Reading a nanobody interface with NDUFAF3

The starting design is a 113-residue nanobody set against a Pseudomonadota protein annotated as NADH dehydrogenase [ubiquinone] 1 alpha subcomplex assembly factor 3 (NDUFAF3).

Target: MELTQEINSDRPMIQSYDASGVTVSGRLFAESFILMPHDTYPQIWAIEKFQDISTDVLDALFCTPWEALLLGTGSEHHLPGPDLLKLMARRNRTIDFMPSRSACATFNLLSMDRREVATAVILPLGH

Starting binder: QVQLQESGGGLVQAGGSLRLSCAASGNIYSNAVMGWYRQAPGKEREFVAAINSYGGTNYADSVKGRFTISRDNAKNTVYLQMNSLKPEDTAVYYCASVFAGYWGQGTQVTVSS

Modelled complex:
């Protein structure tokens, strides 16, 4: 049976993502942002580069509602260091780290699959 | 554009209570995660409590069971009810929009023995 189009009109979709920014619900965002499941608009995330991610920053993401959270690390792929890994282990939950372009695309796929997915995306995307 | 204004700080005896308020302006607070942080003299600023737009909360271990964060979205206001206060709770308390990085000016809380 082909998966019928689930009505995802109530869920945010990332409509485009390029060097100028990311478009969500008709609005262009040129700065880092967080998009929660069921939010119609993203919220500003005061993170400019992966090196800004401390354990406190990551821990704040665990107080938000999601089944999966995709962290876009900017134009390049970055892996979480030992302190971030220990935090995720203590919380018995993981955050998926990937380049920001990948986070945008994967968010759309998981959201279309009716997952409770959030994304926290570092901008700019680069080229 | 976003302004955060704390109030309710002061001097209180150990075992006492205070209620802090944070009035927020701007149109982005309906979905923001709001929080309280504190900084004692000579120490780094530390997390106290956060509340998301759906009412979910998170607390530092040192304040669990004694402090309660809440929000009134109609008033764009976040509260921190602080009970069973201890001298080690003495600090400047800051309201913040956790992810957007906006901070209030802070309000002093002093707990005397």
């Amino acid at each position: 049976m082909e998966l019928t189009q689930e009505i995802n009109s109530d869920r945010p979709m990332i409509q485009s993502y390029d060097a100028s920014g990311v478009t969500v619900s008709g609005r262009l965002f040129a700065e880092s942002f967080i998009l929660m499941p069921h939010d119609t608009y993203p919220q500003i995330w005061a993170i400019e580069k992966f090196q800004d991610i401390s354990t406190d920053v990551l821990d704040a993401l665990f107080c938000t509602p999601w089944e999966a959270l995709l962290l876009g690390t900017g134009s390049e792929h970055h892996l979480p260091g030992p302190d971030l890994l220990k935090l995720m282990a203590r919380r018995n939950r993981t955050i998926d780290f990937m380049p920001s372009r990948s986070a945008c695309a994967t968010f759309n796929l998981l959201s279309m699959d009716r997952r409770e997915v959030a994304t926290a995306v570092i901008l700019p995307l680069g080229h | 554009q976003v302004q955060l204004q704390e109030s309710g700080g002061g001097l209180v005896q150990a075992g006492g209570s205070l209620r802090l308020s944070c009035a927020a302006s701007g149109n982005i607070y309906s979905n923001a995660v709001m929080g309280w942080y504190r900084q004692a003299p000579g120490k780094e600023r530390e997390f106290v409590a956060a509340i998301n737009s759906y009412g979910g909360t998170n607390y530092a271990d040192s304040v669990k069971g004694r402090f309660t964060i809440s929000r009134d979205n109609a008033k764009n206001t976040v509260y921190l009810q602080m009970n069973s206060l201890k001298p080690e709770d003495t600090a400047v308390y800051y309201c913040a929009s956790v992810f957007a990085g906006y901070w209030g000016q802070g309000t002093q809380v002093t707990v005397s023995s």

Numbering is sequential along each chain, with no antibody scheme. In CDR1, binder N31 hydrogen-bonds to target Y41 and Q43. In CDR2, N58 rests on target C63. In CDR3, A100 meets target I44, while F99 lies against target I34, Q43, W45, A60, L61 and T64 and bonds backbone to backbone with target A46.

All structures and binding outcomes here are computed, not measured. Each round mutates the parent sequence, the best design so far, and is compared with it.

1. Binder Y29 in CDR1 has no steady contact, and Y54 in CDR2 grazes target H38 and D39. How do Y29->D and Y54->H affect complex formation? Prediction: it is favoured, and this becomes the parent sequence. H54 hydrogen-bonds to target D39, while D29 brushes target Q43 and I44. The new bond may help, but neither mutation is tested alone.

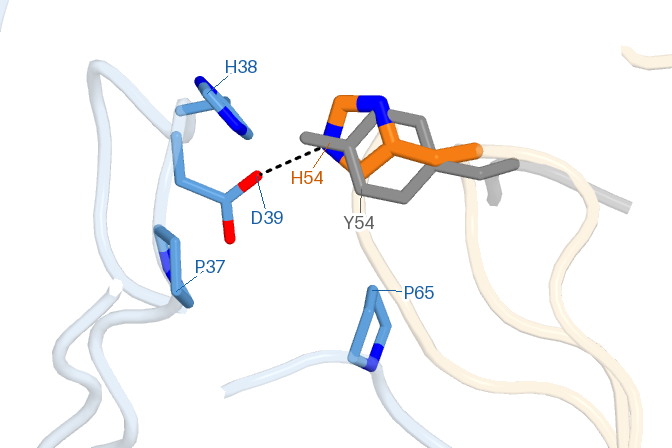
Y54->H near target H38 and D39, with the old side chain gray, the new one orange and target residues blue. Each close-up shows one of several predicted models, with close polar atoms joined by dashes; the text follows the consensus of the predictions, so the two can differ.

2. Binder V33 in CDR1 bonds through its backbone to target Q43, and N58 touches target C63. Is binding impaired by V33->A with N58->G? Prediction: yes, severely. The model finds no reliable pose. Trimming both side chains probably removes supporting surface, though either could be responsible.

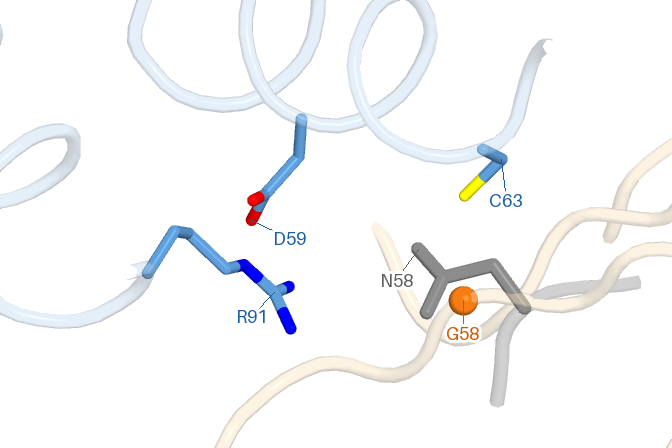
N58->G beside target D59, C63 and R91.

3. Binder F99 contacts target I34, W45, A60 and L61, and G101 in CDR3 skims target A46. Does F99->M with G101->V strengthen or weaken binding? Prediction: neither, and the parent sequence stays. The pose shifts, with M99 against target I34, A60, L61 and T64 and V101 making no steady contact. Binder V33 gains target M36 and T64, and framework F47 gains target C63. Methionine seems a workable hydrophobic substitute here.

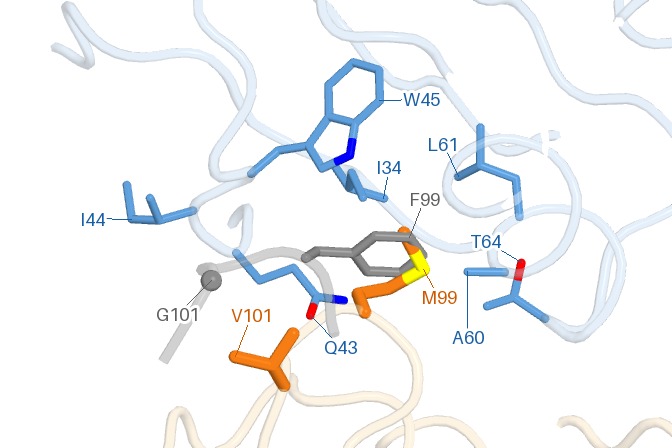
F99->M and G101->V with target I34, W45, A60 and L61.

4. Binder D29 brushes target Q43 and I44, and N52 in CDR2 grazes target C63, T64 and P65. Would D29->N with N52->H tighten the grip? Prediction: no, it stays roughly where it was, so neither is kept. N29 settles on target Q43, and H52 on target T64 and P65. Added contact need not bring added benefit.

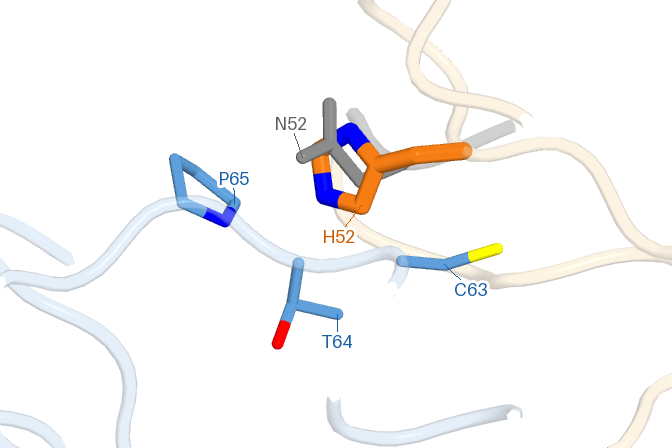
N52->H beside target C63, T64 and P65.

5. Binder H54 bonds to target D39, and F99 covers the patch around target I34 and L61. Does H54->Y with F99->G improve recognition? Prediction: no, it worsens greatly. No dependable pose emerges. The starting design docks with Y54, so suspicion falls on glycine leaving the hydrophobic patch bare.

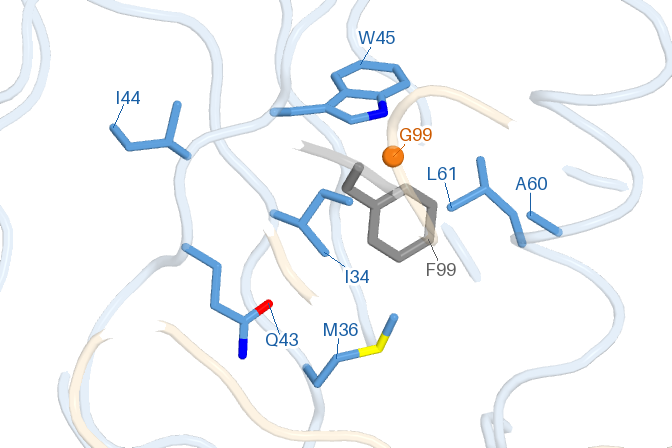
F99->G with target I34, M36, W45 and L61.

6. Binder N58 rests on target C63. What does N58->Q do to complex formation? Prediction: it is disfavoured. Yet Q58 touches target F62 and C63 and bonds to the C63 backbone, and binder F99 gains target M36. These contacts do not explain the loss; perhaps the longer amide fits less comfortably.

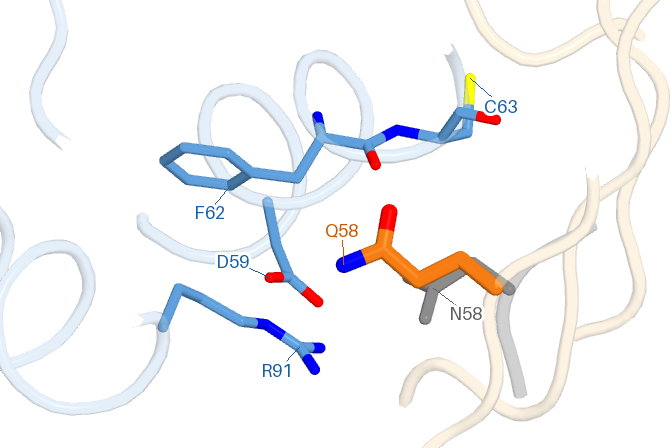
N58->Q near target F62 and C63.

7. Binder N52 only skims target C63, T64 and P65. Is binding impaired by N52->S? Prediction: not at all; it is enhanced, and S52 joins the parent sequence. Serine merely brushes target P65, but binder V33 gains target M36, F47 gains target C63, and H54 bonds to the backbone of target H38, although F99 loses target A60. The smaller residue may let its neighbours seat better.

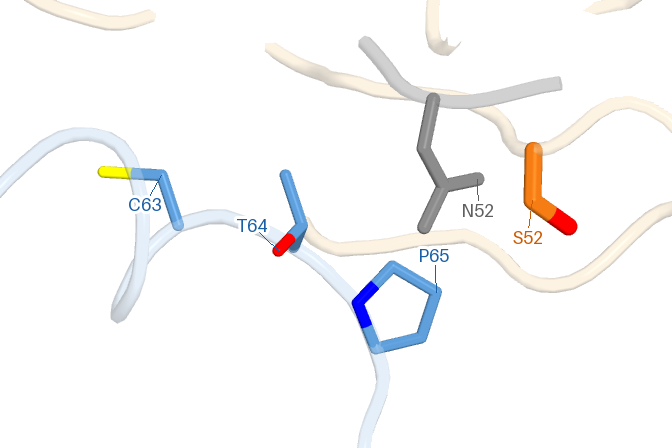
N52->S beside target C63, T64 and P65.

8. Binder N31 bonds to the backbone of target Y41 and, through its own backbone, to target Q43, which binder A32 grazes. Does N31->M with A32->N strengthen or weaken binding? Prediction: it weakens it. M31 has no steady contact. N32 takes over the Y41 bond and touches Q43, and binder D29 forms a salt bridge with target R27, but these apparently fail to compensate.

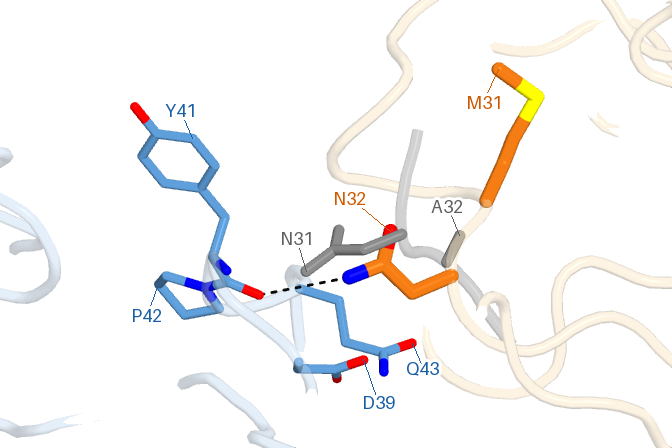
N31->M and A32->N near target Y41, P42 and Q43.

9. Binder N31 again starts out bonded to target Y41 and Q43. Would N31->L alone tighten the grip? Prediction: no, it loosens it. L31 makes no lasting contact, and binder N58 loses a bond to the backbone of target F62, though F99 regains target A60. Like methionine, leucine lacks the polar amide that seems to hold CDR1 against this strand.

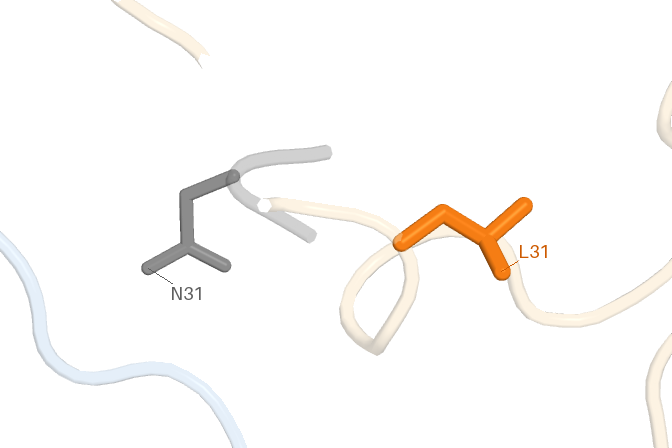
N31->L with the old binder laid onto the new pose, and no target residue near enough to draw.

10. Binder T57 in CDR2 grazes target P65, while F99 contacts target I34, M36, W45, L61 and T64. Does T57->R with F99->R improve recognition? Prediction: no, it is far poorer. The model cannot place the binder reliably. A charge on the hydrophobic patch is the likely cause, but this pair cannot establish that.

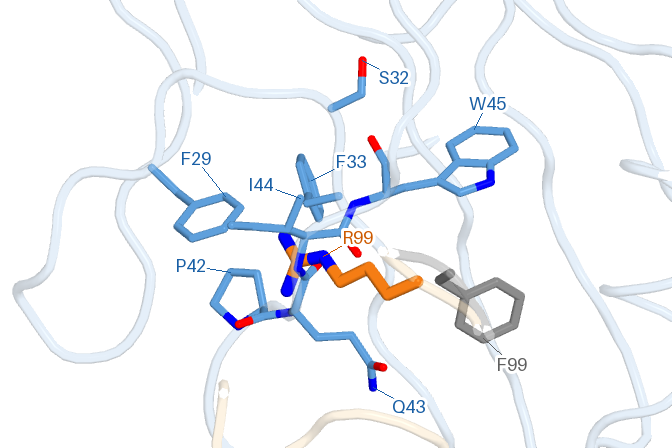
F99->R laid onto the parent's pose, near target F33, Q43, I44 and W45.

11. Binder F99 starts on that same patch. How does F99->R by itself affect complex formation? Prediction: it is strongly disfavoured. Again no convincing pose appears, so this mutation suffices without T57->R. Burying arginine's charge among nonpolar side chains probably costs too much.

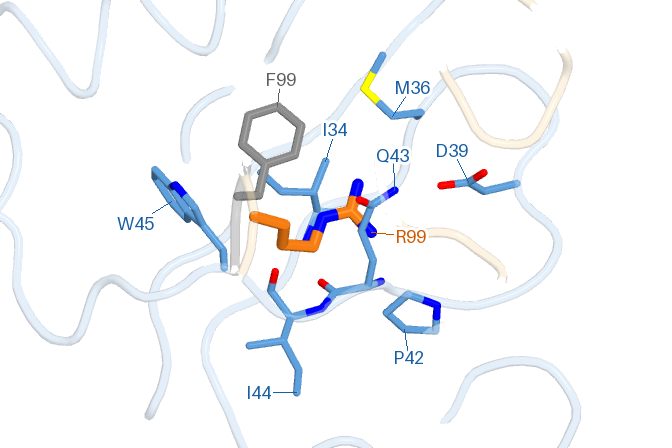
F99->R laid onto the parent's pose, near target I34, M36 and W45.

12. The binder's F99 ring lies against target I34, M36 and L61. Is binding impaired by F99->K? Prediction: yes, heavily. No trustworthy pose is found. Lysine is flexible like the tolerated methionine, which points to its charged tip as the trouble.

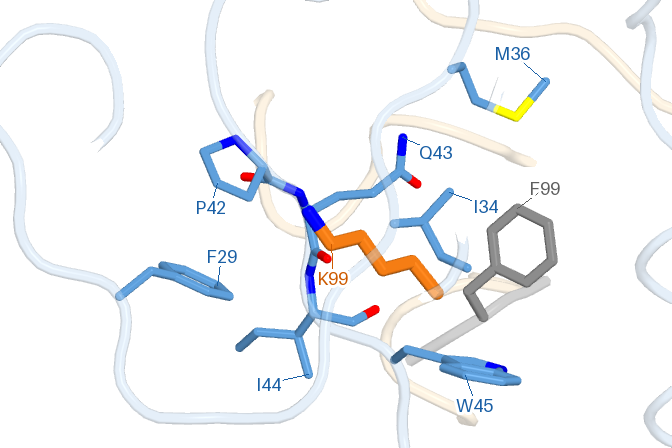
F99->K laid onto the parent's pose, near target I34, M36 and W45.

13. Binder V33 touches target M36 and T64 and bonds to target Q43, while S53 in CDR2 brushes target D39. Does V33->I with S53->R strengthen or weaken binding? Prediction: it weakens it greatly. I33 keeps only M36, and R53 grazes target T40 without pairing with D39. Either larger residue could be crowding the interface.

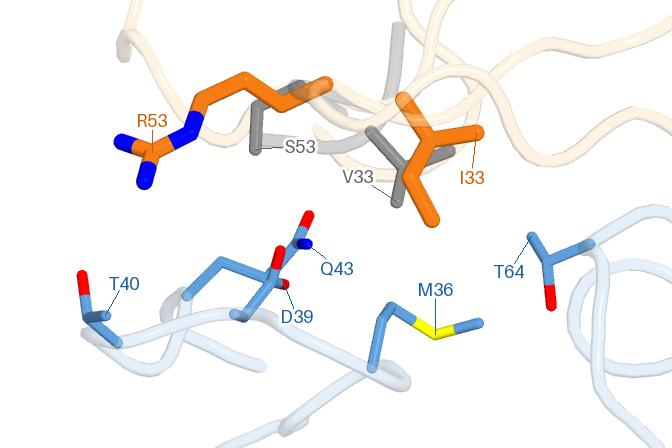
V33->I and S53->R with target M36, D39, T40 and Q43.

14. Binder G56 in CDR2 skims target P65. Would G56->K tighten the grip? Prediction: no, it is about the same, and glycine stays. K56 lies on P65 and forms a salt bridge with target E116, but binder H54 loses its packing on target D39, and N58 its bond to target F62. Gains and losses plausibly cancel.

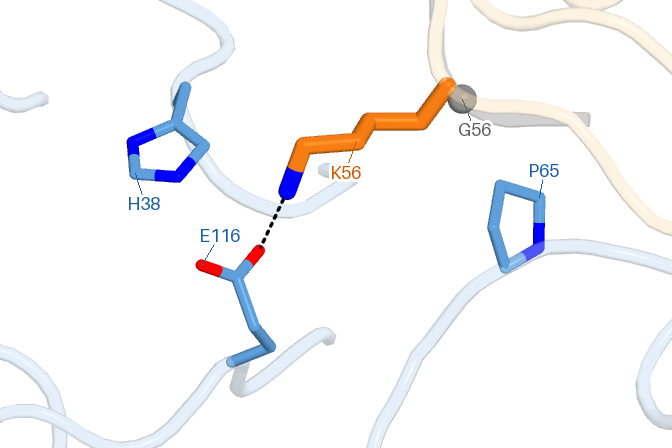
G56->K near target H38, P65 and E116.

15. Binder H54 lies on target H38 and D39, bonding to the H38 backbone, and G101 grazes target A46. Does H54->G with G101->A improve recognition? Prediction: yes, greatly, and both enter the parent sequence. The G54 backbone and binder S53 now bond to target D39, S52 meets target M36, and N58 reaches target P65. Binder N31 and F99 give up their bonds to target Y41 and A46. Glycine may let CDR2 nestle closer, though A101, with no steady contact, could contribute indirectly.

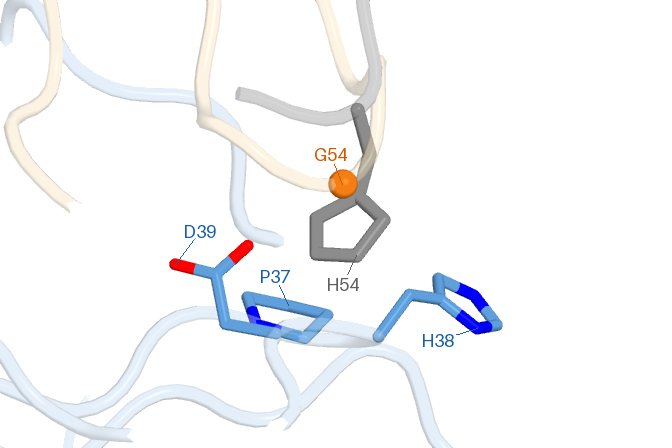
H54->G beside target P37, H38 and D39.

16. Binder V33 contacts target M36, Q43 and T64, while N58 bonds to the backbones of target F62 and C63. What do V33->P and N58->E do to complex formation? Prediction: it is strongly disfavoured. No credible pose remains. Proline has no backbone NH and glutamate no side-chain donor, so either could break hydrogen bonds.

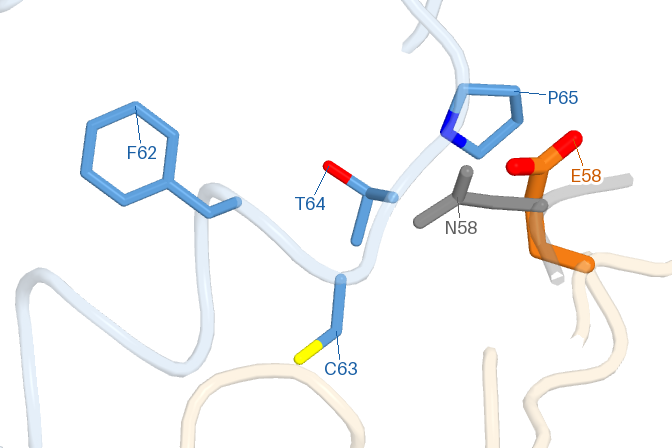
N58->E beside target F62, C63, T64 and P65.

17. Binder S52 touches target M36, and F99 contacts target I34, Q43, A60, L61 and T64. Is binding impaired by S52->N with F99->E? Prediction: yes, drastically. The model settles on no reliable pose. Earlier designs dock with N52, so the charge at 99 is the likelier cause.

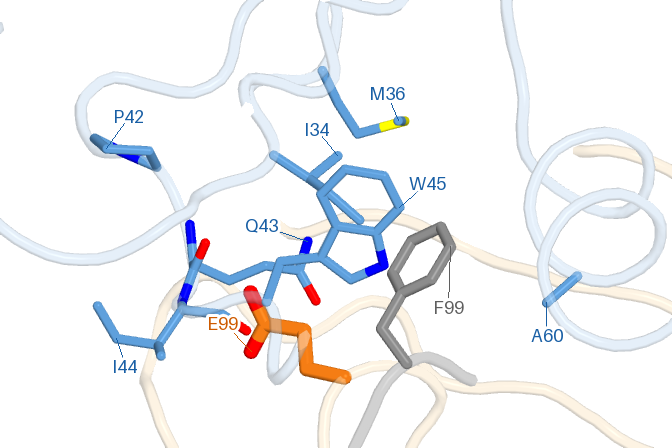
F99->E laid onto the parent's pose, near target I34, M36, W45 and A60.

18. Binder V33 sits against target M36 and T64, its backbone bonded to target Q43. Does V33->D strengthen or weaken binding? Prediction: it weakens it sharply. No dependable pose is found. Aspartate is close to valine in size but probably brings a charge where nonpolar packing is needed.

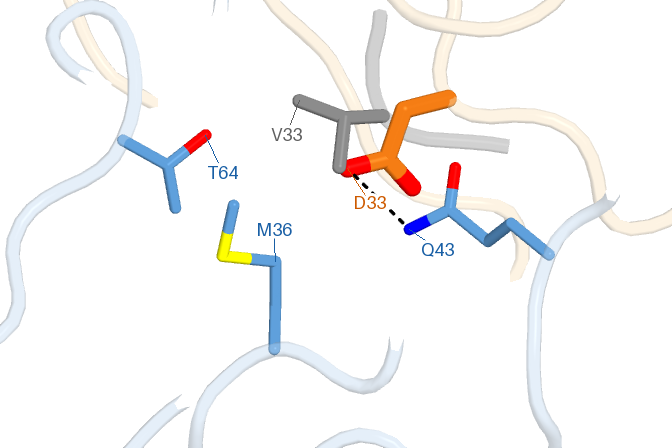
V33->D with target M36, Q43 and T64.

The best design comes from round 15 and carries Y29->D, N52->S, Y54->G and G101->A. It is predicted to bind far better than the start, with a confidently modelled interface.

Final binder: QVQLQESGGGLVQAGGSLRLSCAASGNIDSNAVMGWYRQAPGKEREFVAAISSGGGTNYADSVKGRFTISRDNAKNTVYLQMNSLKPEDTAVYYCASVFAAYWGQGTQVTVSS

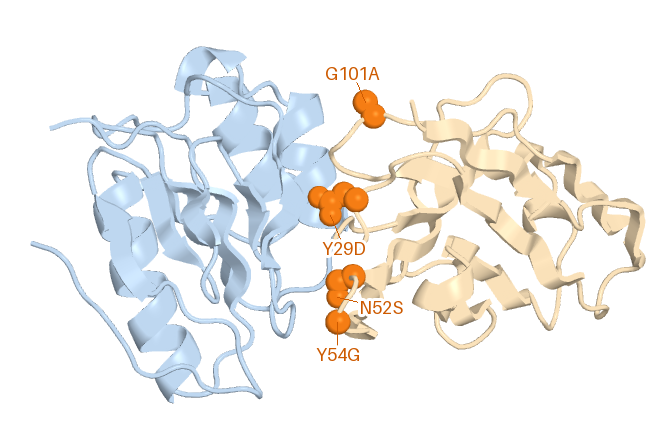
The final complex, with the target pale blue, the binder pale orange and side chains that differ from the start as orange spheres.

What does this target want? The predictions favour a hydrophobic centre with polar edges. Binder position 99 needs a large nonpolar side chain, phenylalanine or possibly methionine, against target I34, A60 and L61. Valine suits binder 33, packing on target M36 and T64 while its backbone holds target Q43. Binder V98 adds contact with target A60 and T64, and F47 with target C63.

At the edges, the predictions favour asparagine at binder 31, beside target Y41 and Q43, and at binder 58, against the backbone of target F62 and C63. They also favour a compact CDR2, with S52, S53 and G54 approaching target M36 and D39. They argue against charge at binder 33 or 99, methionine or leucine at 31, a longer amide at 58, and counting on a new salt bridge to improve the fit.